Client: The target is a tRNA-splicing endonuclease subunit Sen15 domain-containing protein from Agaricomycetes.

Target sequence: MFTPATHPSAEILAPLLSKYPATSSSLFQVYNDVRYAQSWTDVQVVDLGERGAVKGKRSDTDEDEPETSYVVPCRISETISFSWIQEAFSALDGPEAVYLGITADDSSVVYYKLSKGIVKPPL

Starting nanobody: QLQLVESGGGLVQAGGSMRLSCAASGSIIGDQMGWHRQAPGKQRELVAAILLGLQLYDDSVKGRFTISRDNTKNTVYLQMNSLKVEDTAVYYCARTDQARGGTIYWGQGTQVTVSS

Folding the sequences together gives this model.
């Protein structure tokens, strides 16, 4: 049975949404923003072992084959640790940078870039 | 030219509490704000950061320290509870300007000394 309210991304996300309910809203919002609003290509979900994340290729670069970018969904009110960030980098095979996709209750998403080497905000 | 002024440091016994304040001379809305510390003979290390509302902490302080900010007062706070001698350091407020390539603006620092 198919309903008009069923979003196409719900099937792709369903395993991780049920596995990690505490971050499911953030994962859903980030995935849809990246895939449909930002129009990234090769968009896939990744299981970090504590939450889902999103990877893909940005569409706003001058390069024909841009490097894969990674977005970790986080709620705006969430508290996280630097060791958790370090584990996220390791689980993603050590990219040069990871984005935090910070989500708010109004469905907005703000992206904050974290660089490898100093797994800290650029302070 | 944004300026950051820390206050609230001093001497406290282990197990005690202290609240640091960082007053900015201009709006901090949308900025990354954080606290760093430097113990004698050690490198300056990030202790806590606040990104919009998301709070990040070093593992050694998580659960004991709380970062917050009041955008109407352009002030960032660090509430430090269950203080340990190892928390003794000069604490610096920091602001990162992502629009200017991640330039960091530092305060003058405030000394926190935890005695046993």
């Amino acid at each position: 049975m198919f309903t008009p309210a069923t979003h196409p991304s719900a099937e792709i996300l369903a395993p991780l949404l049920s596995k990690y309910p505490a971050t499911s809203s953030s994962l859903f919002q980030v995935y849809n923003d990246v895939r449909y609003a930002q129009s990234w290509t090769d968009v896939q979900v990744v299981d970090l072992g504590e939450r889902g994340a999103v990877k893909g290729k940005r569409s706003d670069t001058d390069e024909d084959e841009p490097e894969t970018s990674y977005v970790v969904p986080c709620r705006i009110s969430e508290t996280i640790s630097f060791s958790w960030i370090q584990e996220a980098f390791s689980a993603l095979d050590g990219p040069e940078a990871v984005y935090l996709g910070i989500t708010a209750d109004d469905s907005s998403v703000v992206y904050y870039k974290l660089s490898k080497g100093i797994v800290k905000p650029p302070l | 030219q944004l300026q950051l002024v820390e206050s609230g440091g001093g001497l406290v016994q282990a197990g005690g509490s202290m609240r640091l304040s960082c007053a900015a001379s201009g709006s901090i809305i949308g900025d990354q704000m954080g606290w760093h510390r430097q113990a004698p003979g050690k490198q300056r290390e990030l202790v806590a950061a606040i990104l919009l509302g998301l709070q990040l902490y070093d593992d050694s302080v998580k659960g004991r320290f709380t970062i917050s900010r009041d955008n109407t007062k352009n002030t960032v706070y660090l509430q430090m509870n269950s203080l340990k001698v190892e928390d003794t350091a000069v604490y610096y407020c920091a602001r990162t300007d992502q629009a200017r390539g991640g330039t960091i603006y530092w305060g003058q620092g405030t000394q926190v000394t935890v005695s046993s």

Consultant: All structures and binding outcomes here are computed predictions, with none measured experimentally.

Client: Numbering each chain sequentially, what do L56M, Q98L and G102N do? In CDR2, L56 rests on target I80 and F82. In CDR3, Q98 hydrogen-bonds to target Y112, while G102 has no steady partner.

Consultant: This mutant is predicted to strengthen binding and becomes the reference. M56 keeps the same hydrophobic partners, L98 meets Y112 without the hydrogen bond, and N102 grazes target I118. These contacts don't single out a cause.

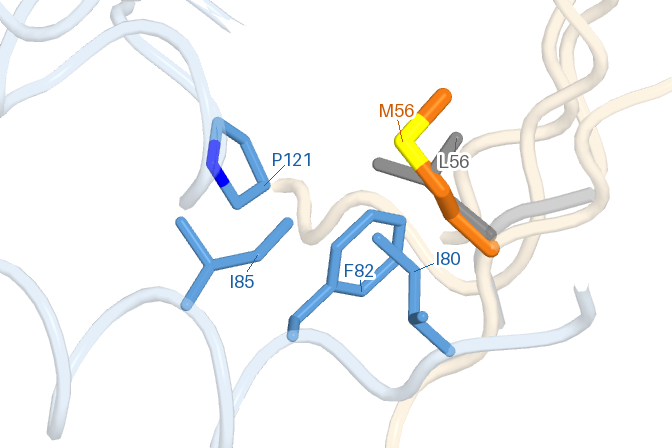
L56M beside target I80 and F82, with the old side chain gray, the new one orange and target residues blue. Dashes in these pictures mark polar contacts in a single prediction; the discussion ignores those that don't recur across predictions.

Client: What about G53S, L54G and Y57P in CDR2? G53 skims target residues 76–78. L54 contacts target E78, I80 and I102 and forms a backbone hydrogen bond with I76. Y57 pairs backbones with target I80 and F82.

Consultant: Predicted binding weakens sharply, and no reliable pose emerges. Glycine removes a hydrophobic side chain and proline lacks a backbone NH, so packing and strand pairing may both suffer.

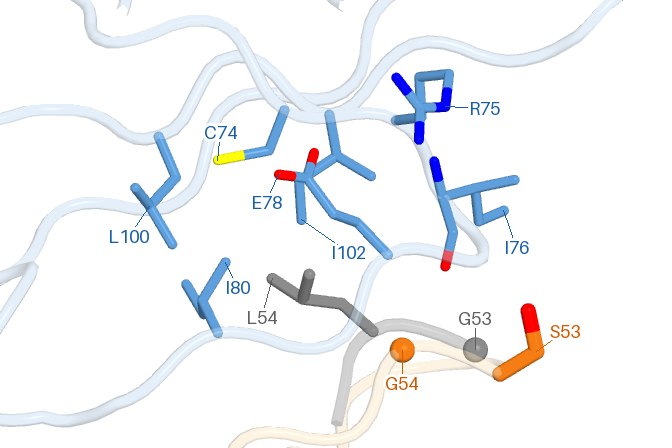
L54G and G53S, laid onto the earlier pose, near target I76, I80 and I102.

Client: And Q55Y? This CDR2 glutamine lies against target T79, with its backbone bonded to E78 and I80.

Consultant: It is predicted to weaken binding greatly, leaving the binder's placement uncertain. The large ring may fit poorly beside T79 and disturb the pairing.

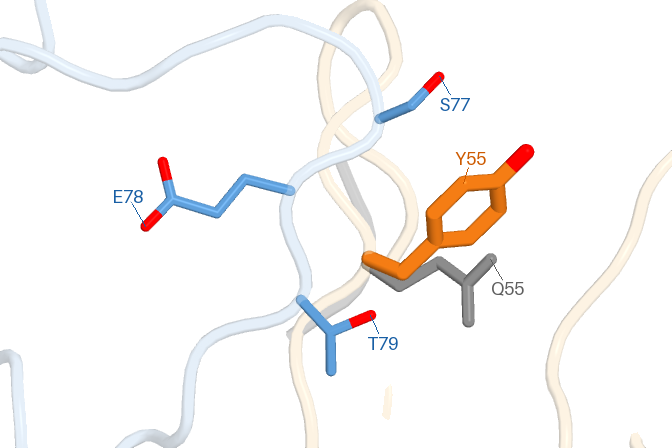
Q55Y near target S77, E78 and T79.

Client: How does D58R fare? In CDR2, D58 touches target F82 and forms a salt bridge with K120.

Consultant: Binding is expected to weaken. There is no dependable pose to inspect, but arginine probably turns attraction to the lysine into repulsion.

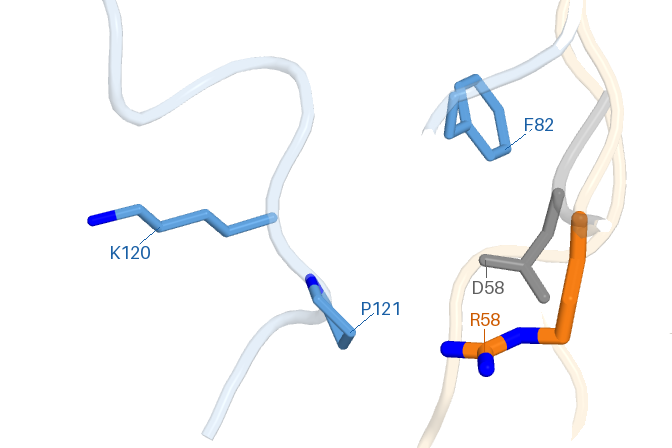
D58R near target F82 and K120.

Client: What happens with L51I, where the CDR2 leucine sits against target I102 and Y112?

Consultant: This mutation is predicted to strengthen binding greatly, giving a new reference. I51 keeps both partners. Binder A49, M56 and L98 gain contacts with target F82, I85 and L114, respectively, while binder D58 leaves F82. Branching closer to the backbone may seat the surrounding surface better.

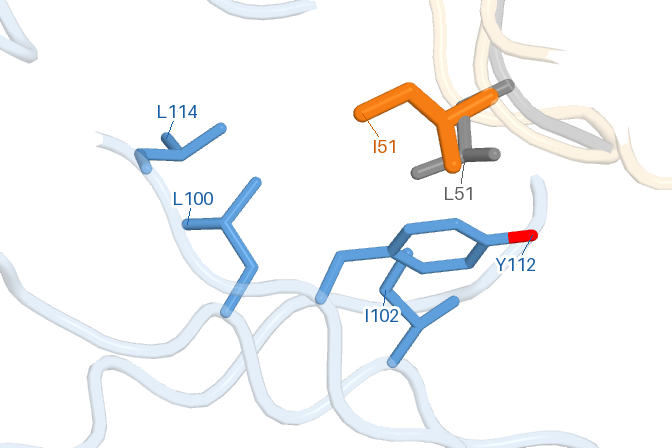
L51I beside target I102 and Y112.

Client: What about G53I with R100Y? G53 only brushes the target's 76–78 loop, and R100 in CDR3 hardly reaches target S115.

Consultant: Together they weaken predicted binding substantially. I53 meets target I76 and Y100 finds no lasting partner, while binder L54 and Q55 lose backbone bonds to target I76 and E78. The branched isoleucine may displace the CDR2 backbone, though its effect isn't isolated.

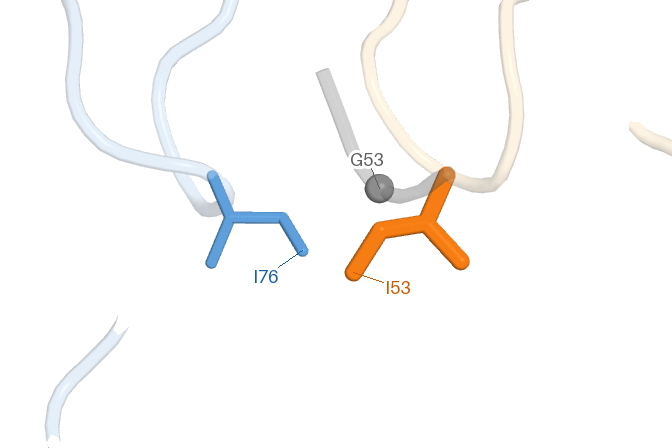
G53I beside target I76.

Client: And Q32H with L54Y? Q32 in CDR1 leans on target Y112, while L54 nestles among target E78, I80 and I102.

Consultant: Binding is predicted to weaken markedly, with no trustworthy pose. Tyrosine may be too large for the leucine's space, but the histidine could contribute too.

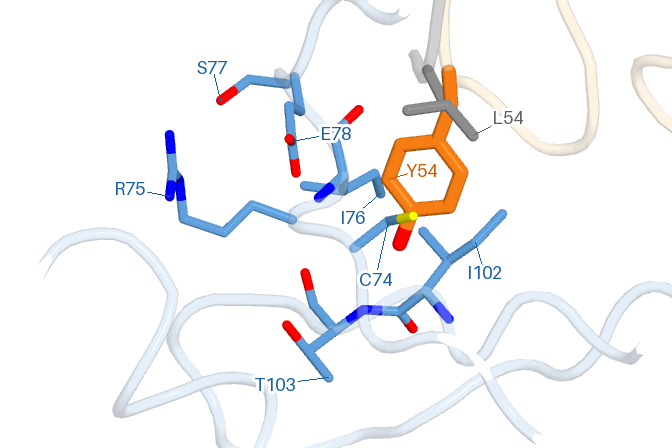
L54Y, laid onto the earlier pose, near target I76, E78 and I102.

Client: How about M56L, Y57F and A99L? M56 contacts target I80, F82 and I85, Y57 lies on target T79, and A99 in CDR3 pairs backbones with target K113.

Consultant: The prediction is a large weakening of binding. L56 and F57 retain their contacts, but L99 loses K113, and binder L98 shifts from target L114 and S115 to Y112. That suggests CDR3 disruption, without proving A99L responsible.

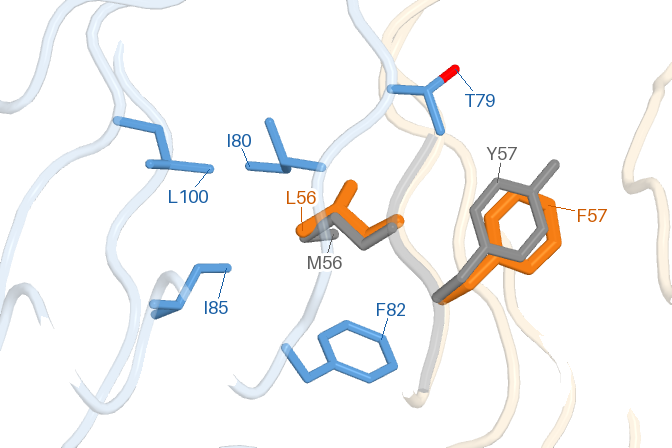
Y57F and M56L near target T79, I80, F82 and I85.

Client: What do Q32L and G53E do? Q32 rests on target Y112, and G53 lightly touches the loop around target I76.

Consultant: Predicted binding is essentially unchanged, so the reference stays. L32 only grazes target L114 and I118, while E53 settles against I76. Binder L98 gains target Y112 but loses its hydrogen bonds to S115. Gains and losses may cancel, and position 53 apparently can accept a side chain.

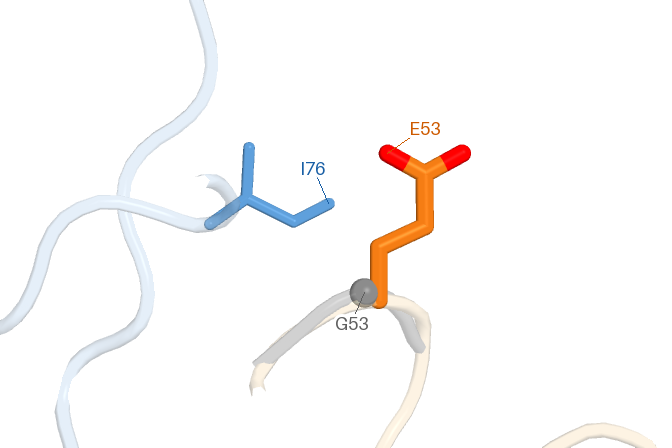
G53E beside target I76.

Client: And L54I alone? The leucine contacts target E78, I80 and I102, and its backbone bonds to I76.

Consultant: It is predicted to weaken binding. I54 keeps I80 and I102 but loses E78 and the I76 bond, and binder L52 comes away from target I76 and V110. The isomers are similarly hydrophobic, so shape probably matters here.

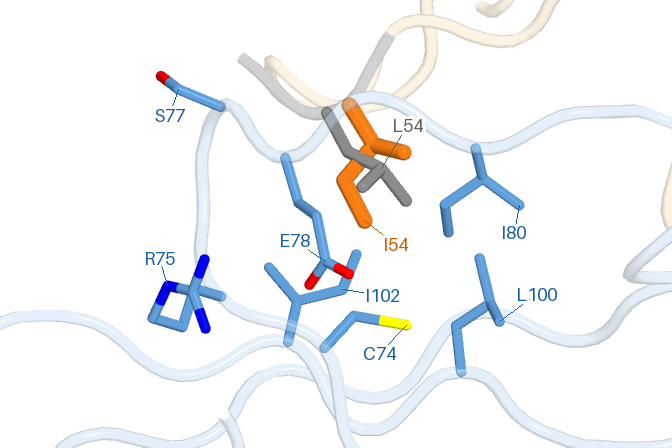
L54I near target E78, I80 and I102.

Client: What about Y57W and R100Q? Y57 lies against target T79 while pairing with that strand, and R100 skims target S115.

Consultant: Modelled binding weakens. W57 preserves the tyrosine's contacts, but Q100 has no stable partner and binder L98 loses target S115 and I118. A loosened CDR3 could explain this, with either mutation the cause.

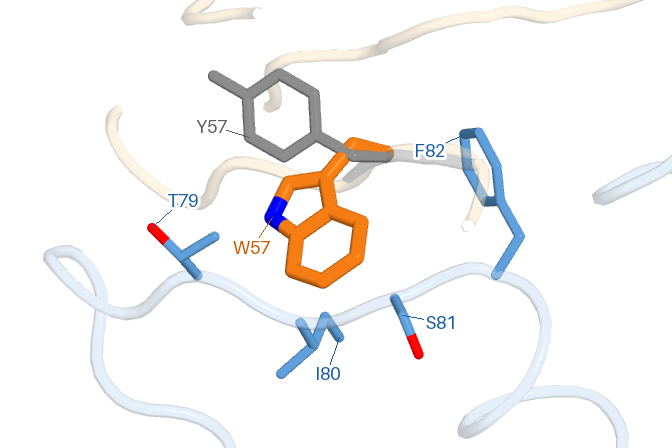
Y57W beside target T79, I80 and F82.

Client: How do I51W and L98Y fare? I51 touches target I102 and Y112, while L98 contacts target L114 and I118 and hydrogen-bonds to S115 through its backbone.

Consultant: They are expected to weaken binding severely, and the binder has no convincing placement. Either aromatic ring might crowd a site that suits a smaller residue.

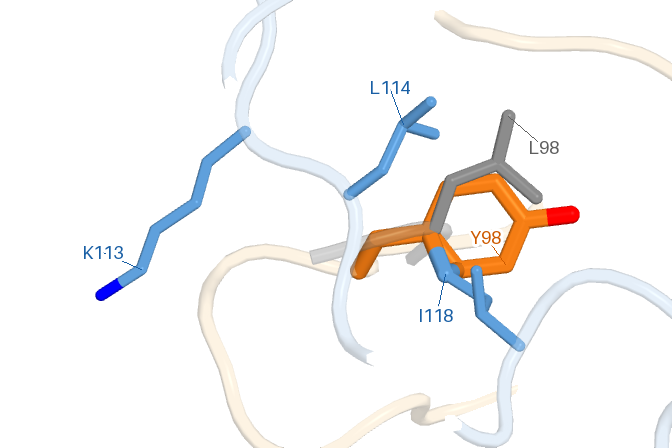
L98Y near target K113, L114 and I118.

Client: And Q32L with L98Q? Q32 sits on target Y112, and L98 lies along target L114, S115 and I118.

Consultant: This pair is predicted to strengthen binding, and the mutant becomes the reference. L32 contacts Y112, while the restored Q98 touches target Y112 and K113 and hydrogen-bonds to the K113 backbone. Binder G53 also gains a backbone bond to target I76. Leucine may suit the aromatic ring while glutamine satisfies a polar backbone group, but neither earns the credit alone.

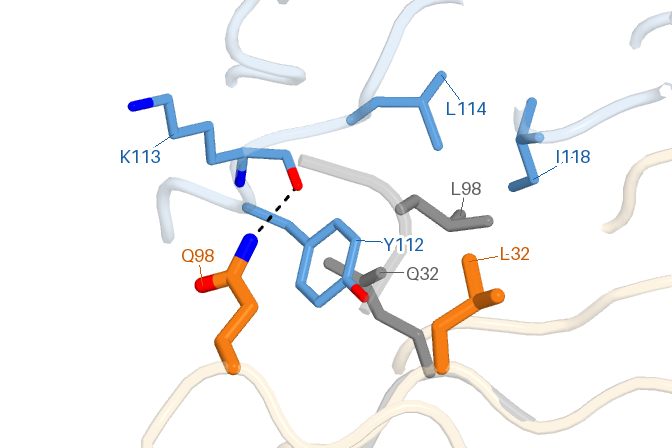
L98Q and Q32L near target Y112 and K113, with the old binder laid onto the new pose.

Client: What does I51E do, given that I51 rests against target I102 and Y112?

Consultant: Computed binding weakens greatly, although E51 reaches the same partners. The likely cost is burying a negative charge against a largely nonpolar surface.

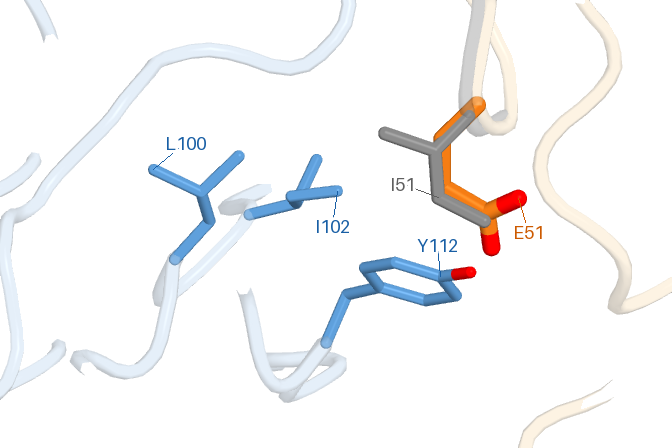
I51E beside target L100, I102 and Y112.

Client: And G30S in CDR1, where glycine scarcely reaches target Y112?

Consultant: Binding is predicted to stay about the same, and the reference is kept. S30 makes no persistent contact, suggesting a peripheral position.

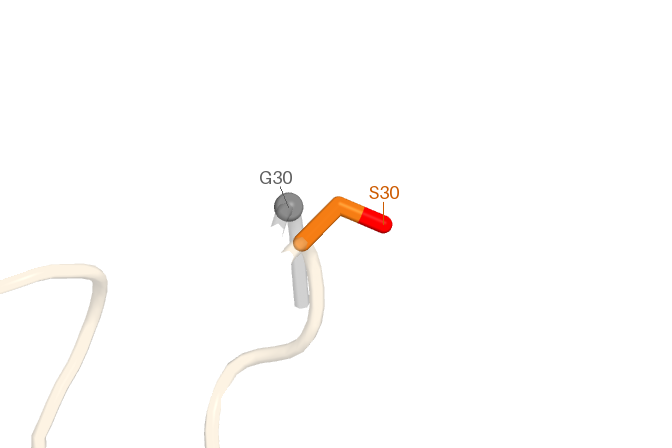
G30S, with no target residue close enough to draw.

Client: What about L54M and Q55H? L54 contacts target C74, E78, I80 and I102, and Q55 pairs backbones with E78 and I80.

Consultant: The mutant is predicted to weaken binding. M54 trades E78 for target L100, and H55 keeps its backbone bonds while adding target T79. Binder G53 loses its bond to target I76, so the added packing may come at the expense of loop geometry.

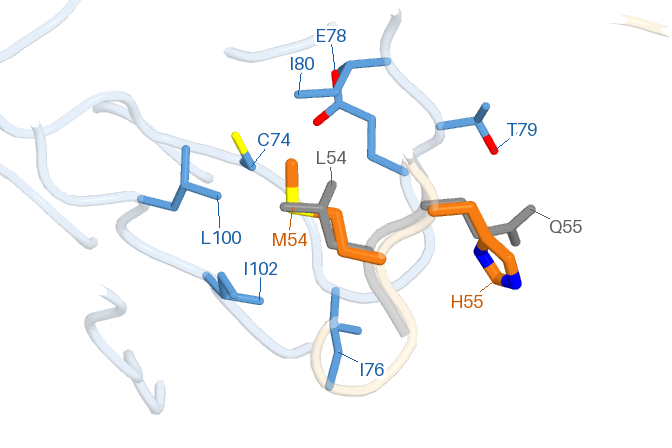
L54M and Q55H near target E78, T79, I80 and L100.

Client: Which design comes out best overall?

Consultant: The reference carrying Q32L, L51I, L56M and G102N, which is predicted to bind far more strongly than the start.

Its sequence: QLQLVESGGGLVQAGGSMRLSCAASGSIIGDLMGWHRQAPGKQRELVAAIILGLQMYDDSVKGRFTISRDNTKNTVYLQMNSLKVEDTAVYYCARTDQARGNTIYWGQGTQVTVSS

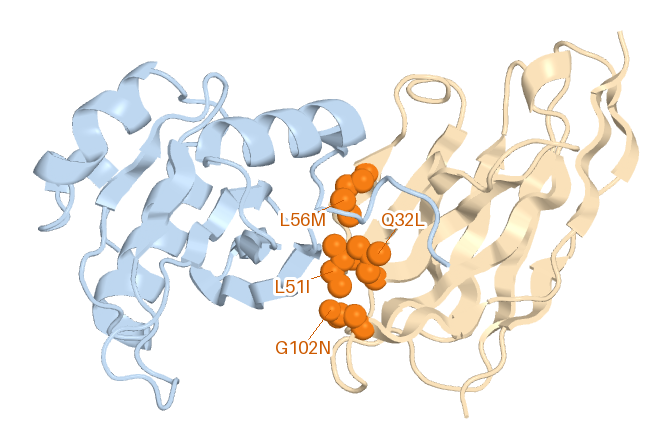
The whole final complex, with the target pale blue, the binder pale orange and side chains differing from the start as orange spheres.

Client: So what does this target want from a binder?

Consultant: The predictions favor a CDR2 whose backbone, at positions 53–55 and 57, hydrogen-bonds along target I76, E78, I80 and F82. Medium-sized hydrophobic side chains support that pairing: I51 against target I102 and Y112, L52 against I76 and V110, L54 against I80 and I102, and M56 against I80, F82 and I85. Single mutations give the clearest preferences: isoleucine over leucine at 51, the reverse at 54, glutamine over tyrosine at 55, and aspartate over arginine at 58.

Around target Y112 and K113, the predictions favor hydrophobic L32 together with polar Q98 on the binder. They argue against burying a charge at binder position 51. With less certainty, because the mutations come in groups, they also disfavor large aromatics at 51, 54 and 98, isoleucine at 53, glycine at 54, proline at 57 and leucine at 99.